# Mutational analysis of a minibinder against ribosomal protein uL29

The target is the bacterial large ribosomal subunit protein uL29.

Target sequence: MSINDLRELSIMELENKILDLKKELMDSRFALATSQIEDTSVFKKIKKEIAQANTILNQKINDMNAEDNNE

Starting binder sequence: MFEEFKKEVRKAIEKIKNKEAAVLFSSFLSALESLEKRGGKDDEVKKIAEVFMESIAEEMDSDALREIVRRKRLKDLEASLEEIGEELAN

Co-folded model of the target and the binder:
């Protein structure tokens, strides 16, 4: 999912997306430990997407707060 | 060994209030069940339990969890999982 796609999600959808990504990261860790995968590039990709989603979430929360302050 | 770990994980899921922690514990339960279905051995169970314990302490960014993981030295993994669950229930 691209960063532009993340911007289209609501706060609730972003929170759920972040939970899904954290589950996917943990699932990948187990897959590596049991030799179901050998390529570790997936960890960097998932961690990047989590970081992007958190950034967008924080921006949306800040934007919501600015609106409440009659911005 | 599967039953001991599955028992502790299910107990923890019932107590945990934090959504992220509950999701991570559910992932571990799913991994245990999947490994059991594939005929996984005790060595593999210990591997994923060790991975889970270190990963949950990092993901939750909790010094309390890091101390639990460090103290146990992984030789009493069931007790460590119980203690992690209790920490996250509060």
């Amino acid at each position: 999912m691209s960063i532009n796609d993340l911007r289209e999600l609501s706060i609730m959808e972003l929170e759920n997306k972040i939970l899904d990504l954290k589950k996917e990261l943990m699932d990948s860790r187990f897959a590596l430990a049991t030799s179901q995968i050998e390529d570790t590039s997936v960890f960097k990709k998932i961690k990047k997407e989590i970081a992007q989603a958190n950034t967008i979430l924080n921006q949306k929360i800040n934007d919501m707060n600015a609106e409440d302050n009659n911005e | 060994m599967f039953e001991e770990f599955k028992k502790e994980v299910r107990k923890a899921i019932e107590k945990i209030k934090n959504k992220e922690a509950a999701v991570l514990f559910s992932s571990f339960l799913s991994a245990l069940e999947s490994l059991e279905k594939r005929g996984g051995k005790d060595d593999e169970v210990k591997k994923i339990a060790e991975v889970f314990m270190e990963s949950i302490a990092e993901e939750m960014d909790s010094d309390a969890l890091r101390e639990i993981v460090r103290r146990k030295r992984l030789k009493d993994l069931e007790a460590s999982l119980e203690e992690i669950g209790e920490e996250l229930a509060n």

All structures and binding effects here are computed rather than measured, and may be mistaken.

## 1. L24F/F28E/S55R/E59D

In the starting binder, L24 touches target K22 and M26, F28 meets target F30, S55 lies against target M26 and R29, and E59 forms a salt bridge with that arginine. Probably, these mutations leave the binder binding much less tightly, and the starting design remains the running best. No reliable complex emerges. Charges introduced beside M26 and F30 may disrupt nonpolar packing.

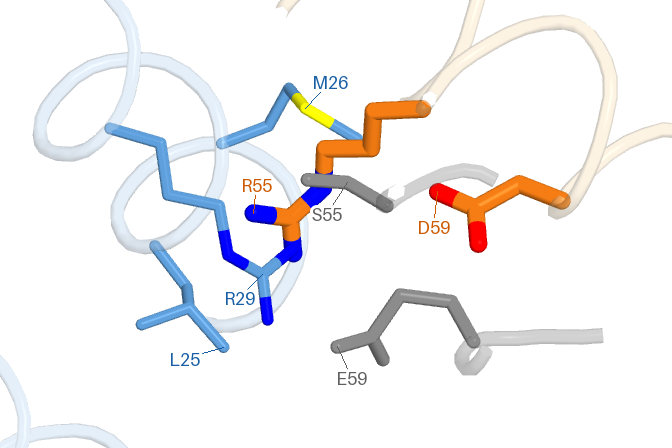
S55R and E59D, overlaid on the earlier pose near target L25, M26 and R29, with old side chains gray, new ones orange and target residues blue. Here and below, any dashes link polar atoms that lie close in one sampled model; only those that persist from model to model count as bonds in the text.

## 2. E20M/L24F/V51F/E59D

Binder E20 touches target L19 and pairs with target K22, while V51 contacts target R29 and F30; L24 and E59 sit as above. In this variant, the predicted hold on the target is far weaker, and the mutations are discarded. The binding mode is unresolved. Removing one acid, shortening another and adding two rings could each contribute.

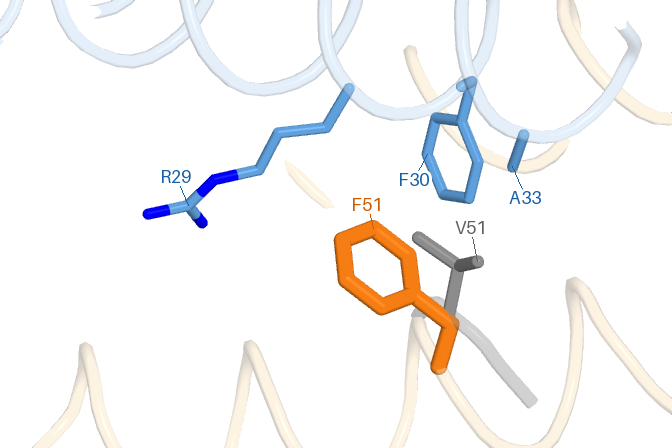
V51F beside target R29, F30 and A33.

## 3. A31Q/E44L/I48V/S55G

Binder A31 and I48 flank target F30, S55 meets target M26 and R29, and E44 has no stable partner. The mutations leave the modelled hold tighter, and all four enter the running best.

Q31 and V48 still contact F30, L44 reaches target T34, and G55 only grazes its former partners. Binder K47 gains a hydrogen bond to the target A33 backbone, and binder E58 gains salt bridges with target R29 and K47. Binder S27 loses its packing with target M26 and its hydrogen bond to target D27, and binder R38 its hydrogen bond to target Q36. Smaller side chains may let the binder's third helix settle closer, although no mutation can be credited alone.

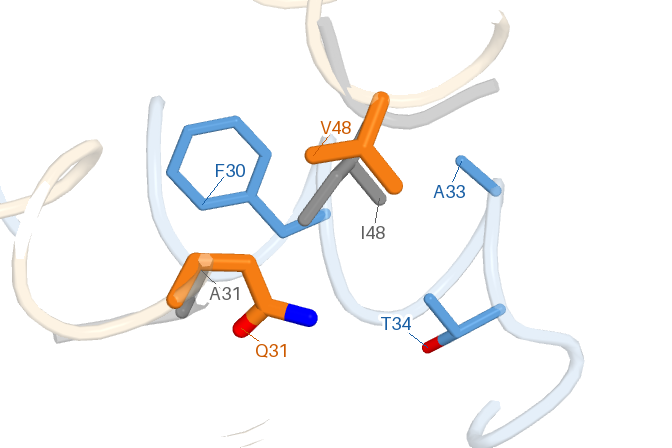
I48V and A31Q beside target F30, A33 and T34.

## 4. L24F/I56V

Binder L24, in the second helix, rests against target K22 and M26, while I56 only brushes M26. Probably, the pair leaves the binder binding far less tightly, so neither is kept. The complex cannot be placed with confidence. Phenylalanine may be too bulky here, though I56V could also loosen the binder's own packing.

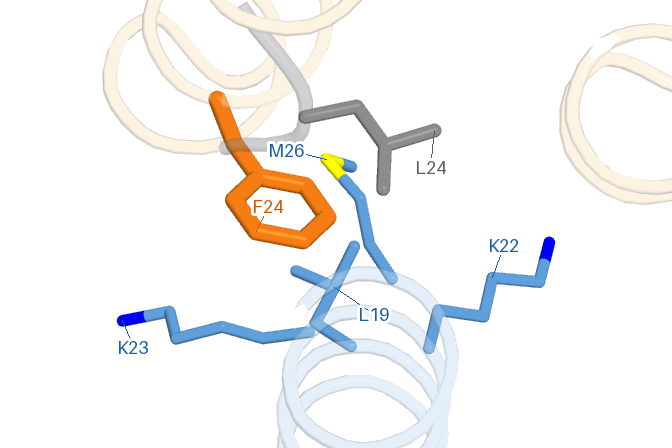
L24F among target L19, K22, K23 and M26.

## 5. S27A/R38N

Binder S27 lightly contacts target K23, M26, D27 and F30, and R38 grazes target Q36. In this mutant, the predicted hold is essentially unchanged, and the running best stands. A27 keeps most of the faint contacts, while N38 has no steady partner. Both original side chains apparently contribute little by this stage.

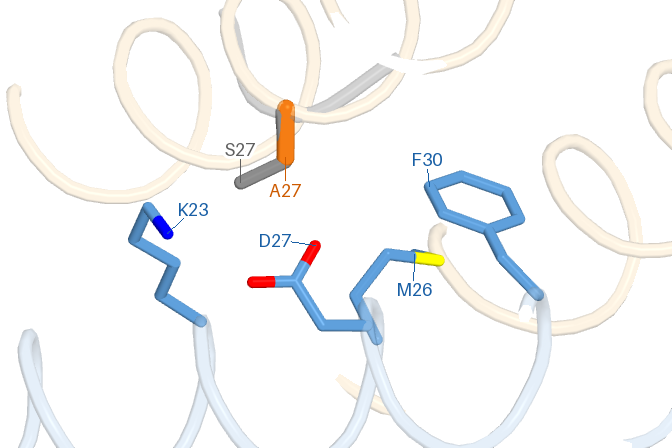
S27A near target K23, M26, D27 and F30.

## 6. K19L/E59K

Binder K19 lies against target L19. Binder E59 makes backbone hydrogen bonds with target K22 and M26, contacts target L25 and R29, and forms a salt bridge with R29. The mutations leave the computed hold much looser than in the running best and are dropped. No dependable pose is found, plausibly because lysine puts a positive charge beside R29.

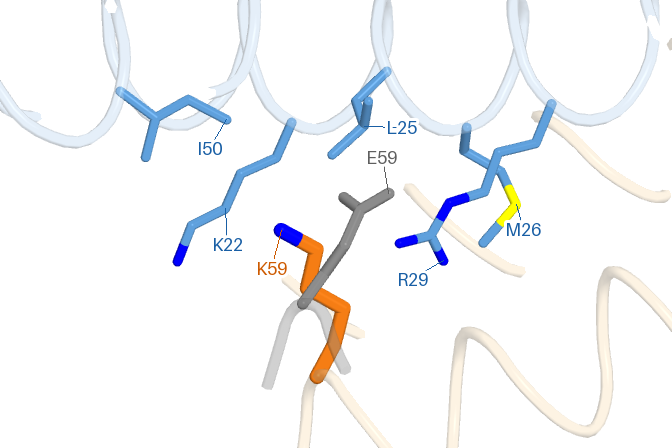
E59K near target K22, L25, M26 and R29.

## 7. F52E/E58Q

Binder F52 spans target M26 and F30, and E58 pairs with target R29 and K47. Probably, this pair leaves the binder binding much less tightly, and it is not retained. Its placement is uncertain. A carboxylate suits a nonpolar patch poorly, and glutamine cannot form salt bridges, so either mutation could be responsible.

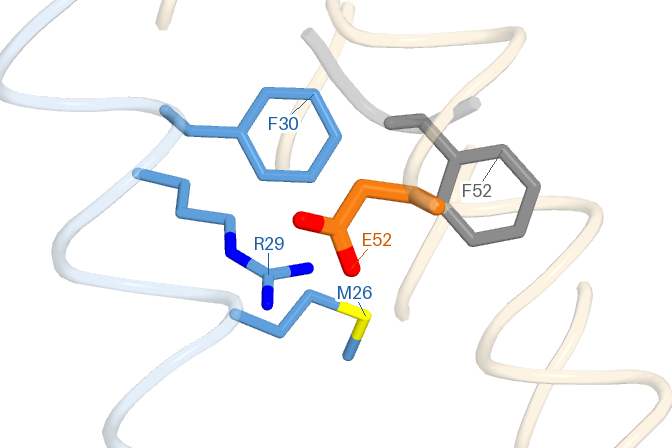
F52E facing target M26, R29 and F30.

## 8. L44Q/E59W

Binder L44 contacts target T34, and E59 bridges to target R29. In this variant, the modelled hold is far weaker, and the running best stays. Q44 only skims T34, and W59 rests on target K22 without the glutamate's polar bonds. Binder L24 also loses target K22, and binder K47 loses target A33. The large neutral ring may both forfeit the charge pair and shift the binder.

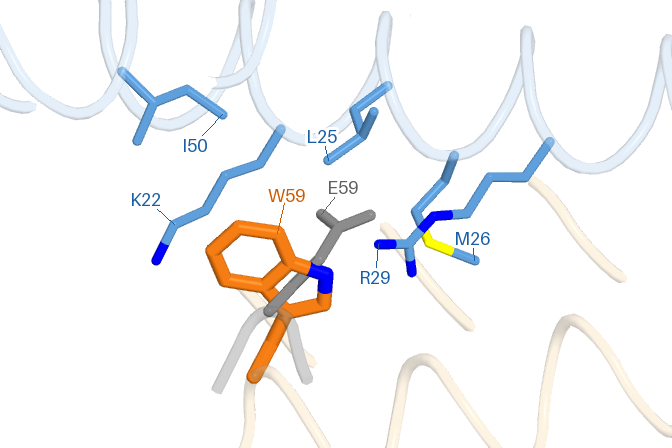
W59 replacing E59 near target K22, L25, M26 and R29.

## 9. E20R/L24F/I56F/E59R

Binder E20 and E59 pair with target K22 and R29, respectively, while L24 and, faintly, I56 touch target M26. The mutations leave the predicted hold far looser, and none is adopted. No convincing complex forms in the model. Both charge reversals should create repulsion, and the rings may crowd M26.

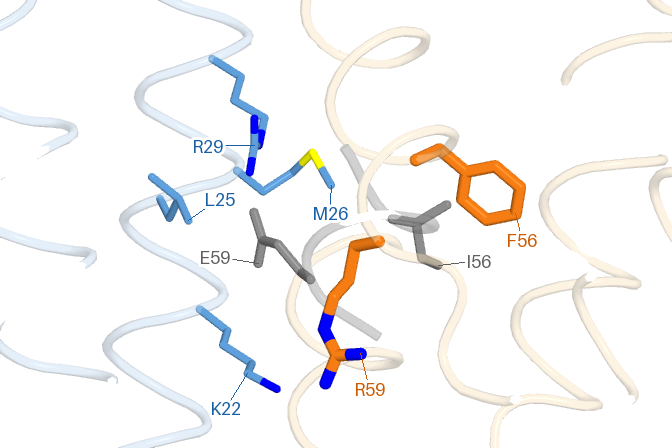
E59R and I56F, overlaid on the earlier pose near target K22, L25, M26 and R29.

## 10. L24A/L35M

Binder L24 contacts target K22 and M26, and L35 brushes target T34. Probably, these mutations leave the binder binding much less tightly, so both leucines stay. The pose is again indeterminate. Alanine may leave a gap at M26; together with the L24F mutants, this suggests a need for medium size, although position 24 never changes alone.

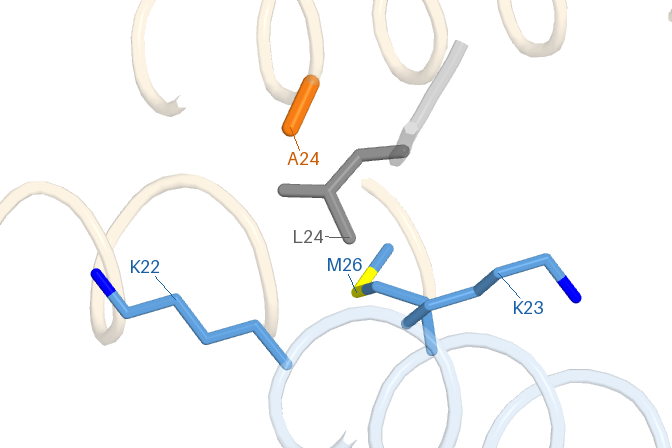
L24A beside target K22, K23 and M26.

## 11. D76P/N90Q

Binder D76 sits in a loop and N90 at the C-terminus, neither in steady contact with the target. In this mutant, the predicted hold is stronger, and both mutations join the running best. The new residues also lack stable target partners, so contacts do not explain the gain. Proline might stiffen the loop.

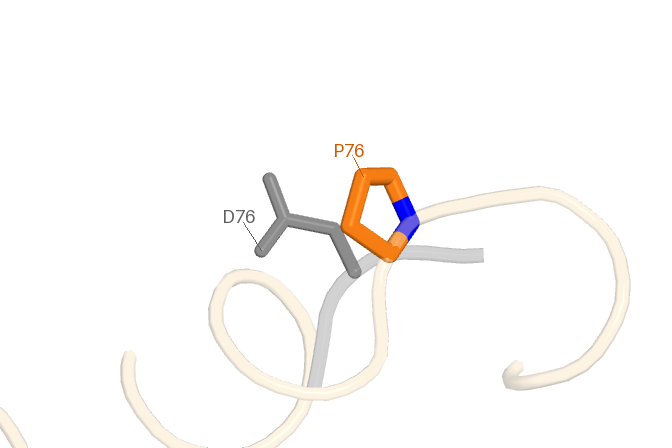
D76P, with no target residue close enough to be drawn.

## 12. V23S/K47D/E58L/E59S

Binder V23 touches target L19 and K23, and binder K47 hydrogen-bonds to the target A33 backbone. Binder E58 and E59 both pair with target R29, and E58 also with target K47. The mutations leave the modelled hold much looser and are set aside. No trustworthy pose results. Stripping both acidic partners from R29 is one likely cause.

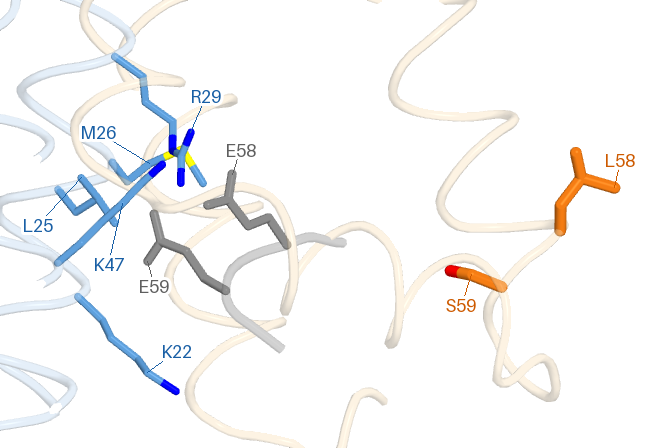
E59S and E58L, overlaid on the earlier pose near target K22, L25, M26, R29 and K47.

## 13. K19F/E20I

Binder K19 contacts target L19, and E20 forms a salt bridge with target K22. Probably, the pair leaves the binder binding less tightly, and it is not carried forward. F19 and I20 both touch target L19, and I20 also meets K22, but the salt bridge is gone. Binder E59 also loses packing with target L25 and R29 and its hydrogen bond to the target M26 backbone. Added nonpolar contact apparently fails to compensate.

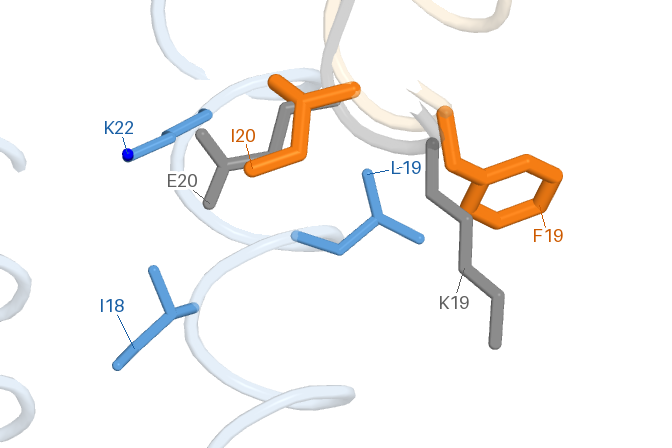
E20I and K19F beside target I18, L19 and K22.

## 14. Q31W/V48S/F52L/E59Y

Binder Q31, V48 and F52 surround target F30, F52 also touches target M26, and E59 pairs with target R29. In this variant, the computed hold is far weaker, and the running best is retained. The model yields no credible arrangement. Reshaping the F30 pocket while removing a salt bridge probably disturbs too much of the interface.

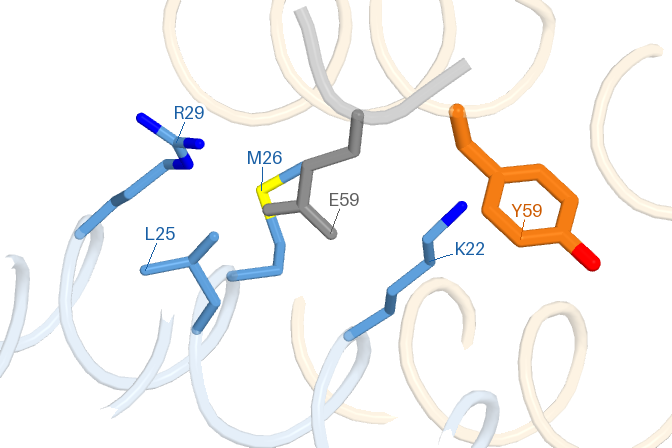
E59Y, overlaid on the earlier pose near target K22, L25, M26 and R29.

## 15. M53A/E59Q

Binder M53 has no stable target contact, whereas E59 engages target K22, L25, M26 and R29. The mutations leave the predicted hold far looser, and neither is kept. Q59 still touches L25 and hydrogen-bonds to the K22 and M26 backbones, but its link to R29 is only a hydrogen bond. This points to the importance of charge, although A53, which also lacks target contacts, could weaken the binder's fold.

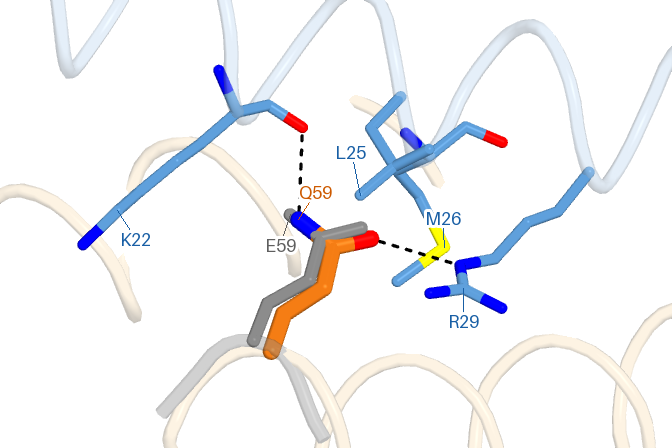
E59Q near target K22, L25, M26 and R29.

## 16. V23A/R38M/L44F/K47Q

Binder V23 contacts target L19 and K23, R38 grazes target T34 and Q36, L44 meets T34, and binder K47 bonds to the target A33 backbone. Probably, these mutations leave the binder binding less tightly, and they are discarded. A23 and F44 keep the same partners, but M38 has none, Q47 only skims A33, and binder K19 loses target L19. The cost may come from fraying at both ends of the interface.

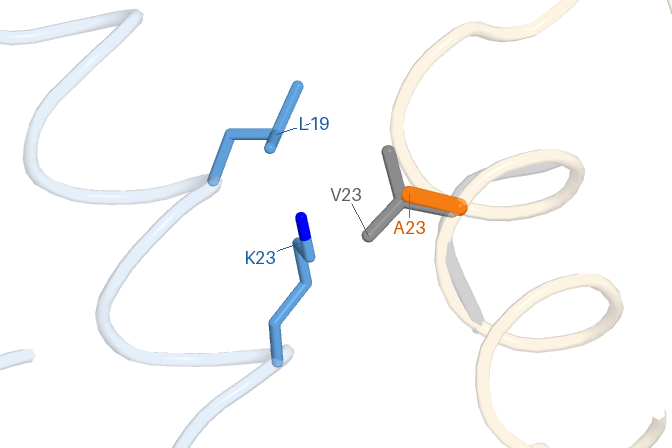
V23A beside target L19 and K23.

## 17. F28L/R38E/I56V/E59R

Binder F28 contacts target F30, R38 brushes target T34 and Q36, I56 brushes target M26, and E59 pairs with target R29. In this mutant, the predicted hold is much weaker, and the running best stands. No pose is well supported. R59 would likely repel R29, and L28 gives up an aromatic contact.

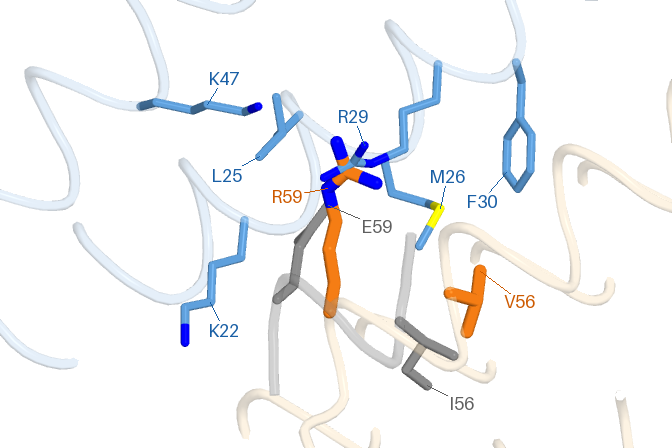
E59R and I56V, overlaid on the earlier pose near target K22, M26, R29 and F30.

## 18. E20H/V23Y/F52S/E59W

Binder E20 and E59 pair with target K22 and R29, V23 touches target L19 and K23, and F52 covers target M26 and F30. The mutations leave the modelled hold far looser and are not adopted. The complex remains undefined, plausibly because both charge pairs and a central aromatic ring disappear together.

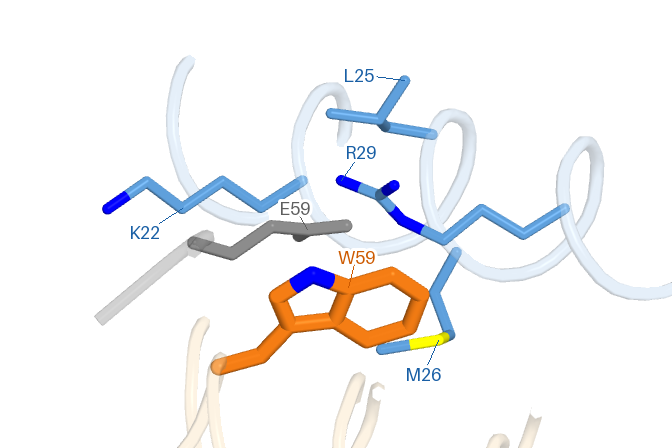
E59W, overlaid on the earlier pose near target K22, L25, M26 and R29.

## Best design and target preferences

The best design is mutant 11, which carries A31Q/E44L/I48V/S55G/D76P/N90Q. Its interface is modelled with confidence, and it is predicted to bind far more tightly than the starting binder.

Final binder sequence: MFEEFKKEVRKAIEKIKNKEAAVLFSSFLSQLESLEKRGGKDDLVKKVAEVFMEGIAEEMDSDALREIVRRKRLKPLEASLEEIGEELAQ

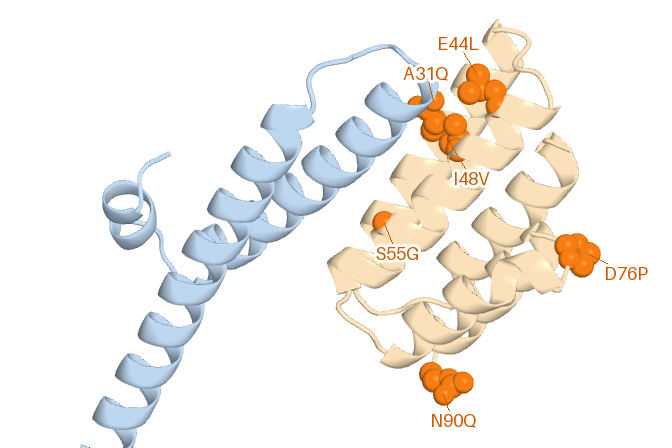
The final complex, with the target pale blue, the binder pale orange and side chains that differ from the start as orange spheres.

Because mutations come in groups, preferences at single positions are inferences. The predictions favor a largely nonpolar cradle for target M26 and F30: aromatic binder F28 and F52, medium-sized L24, compact V48, and Q31 alongside. Binder V51 lies against target R29, and tiny G55 is accommodated nearby.

Around this core, they favor glutamates facing the target's positive charges: binder E20 at K22, E58 at R29 and K47, and E59 at R29. Every mutant that replaces E59 is predicted to bind much more weakly, even with aspartate or glutamine, suggesting that both reach and charge matter.

At the edges, the predictions favor binder K19 and V23 against target L19, a nonpolar residue at binder 44 against target T34, and binder K47 donating a hydrogen bond to the target A33 backbone. Binder positions 27 and 38 appear more tolerant. The changes they disfavor are neutralizing or reversing the interface acids, placing charged or small polar residues at the center of the M26/F30 patch, and making binder position 24 much larger or smaller.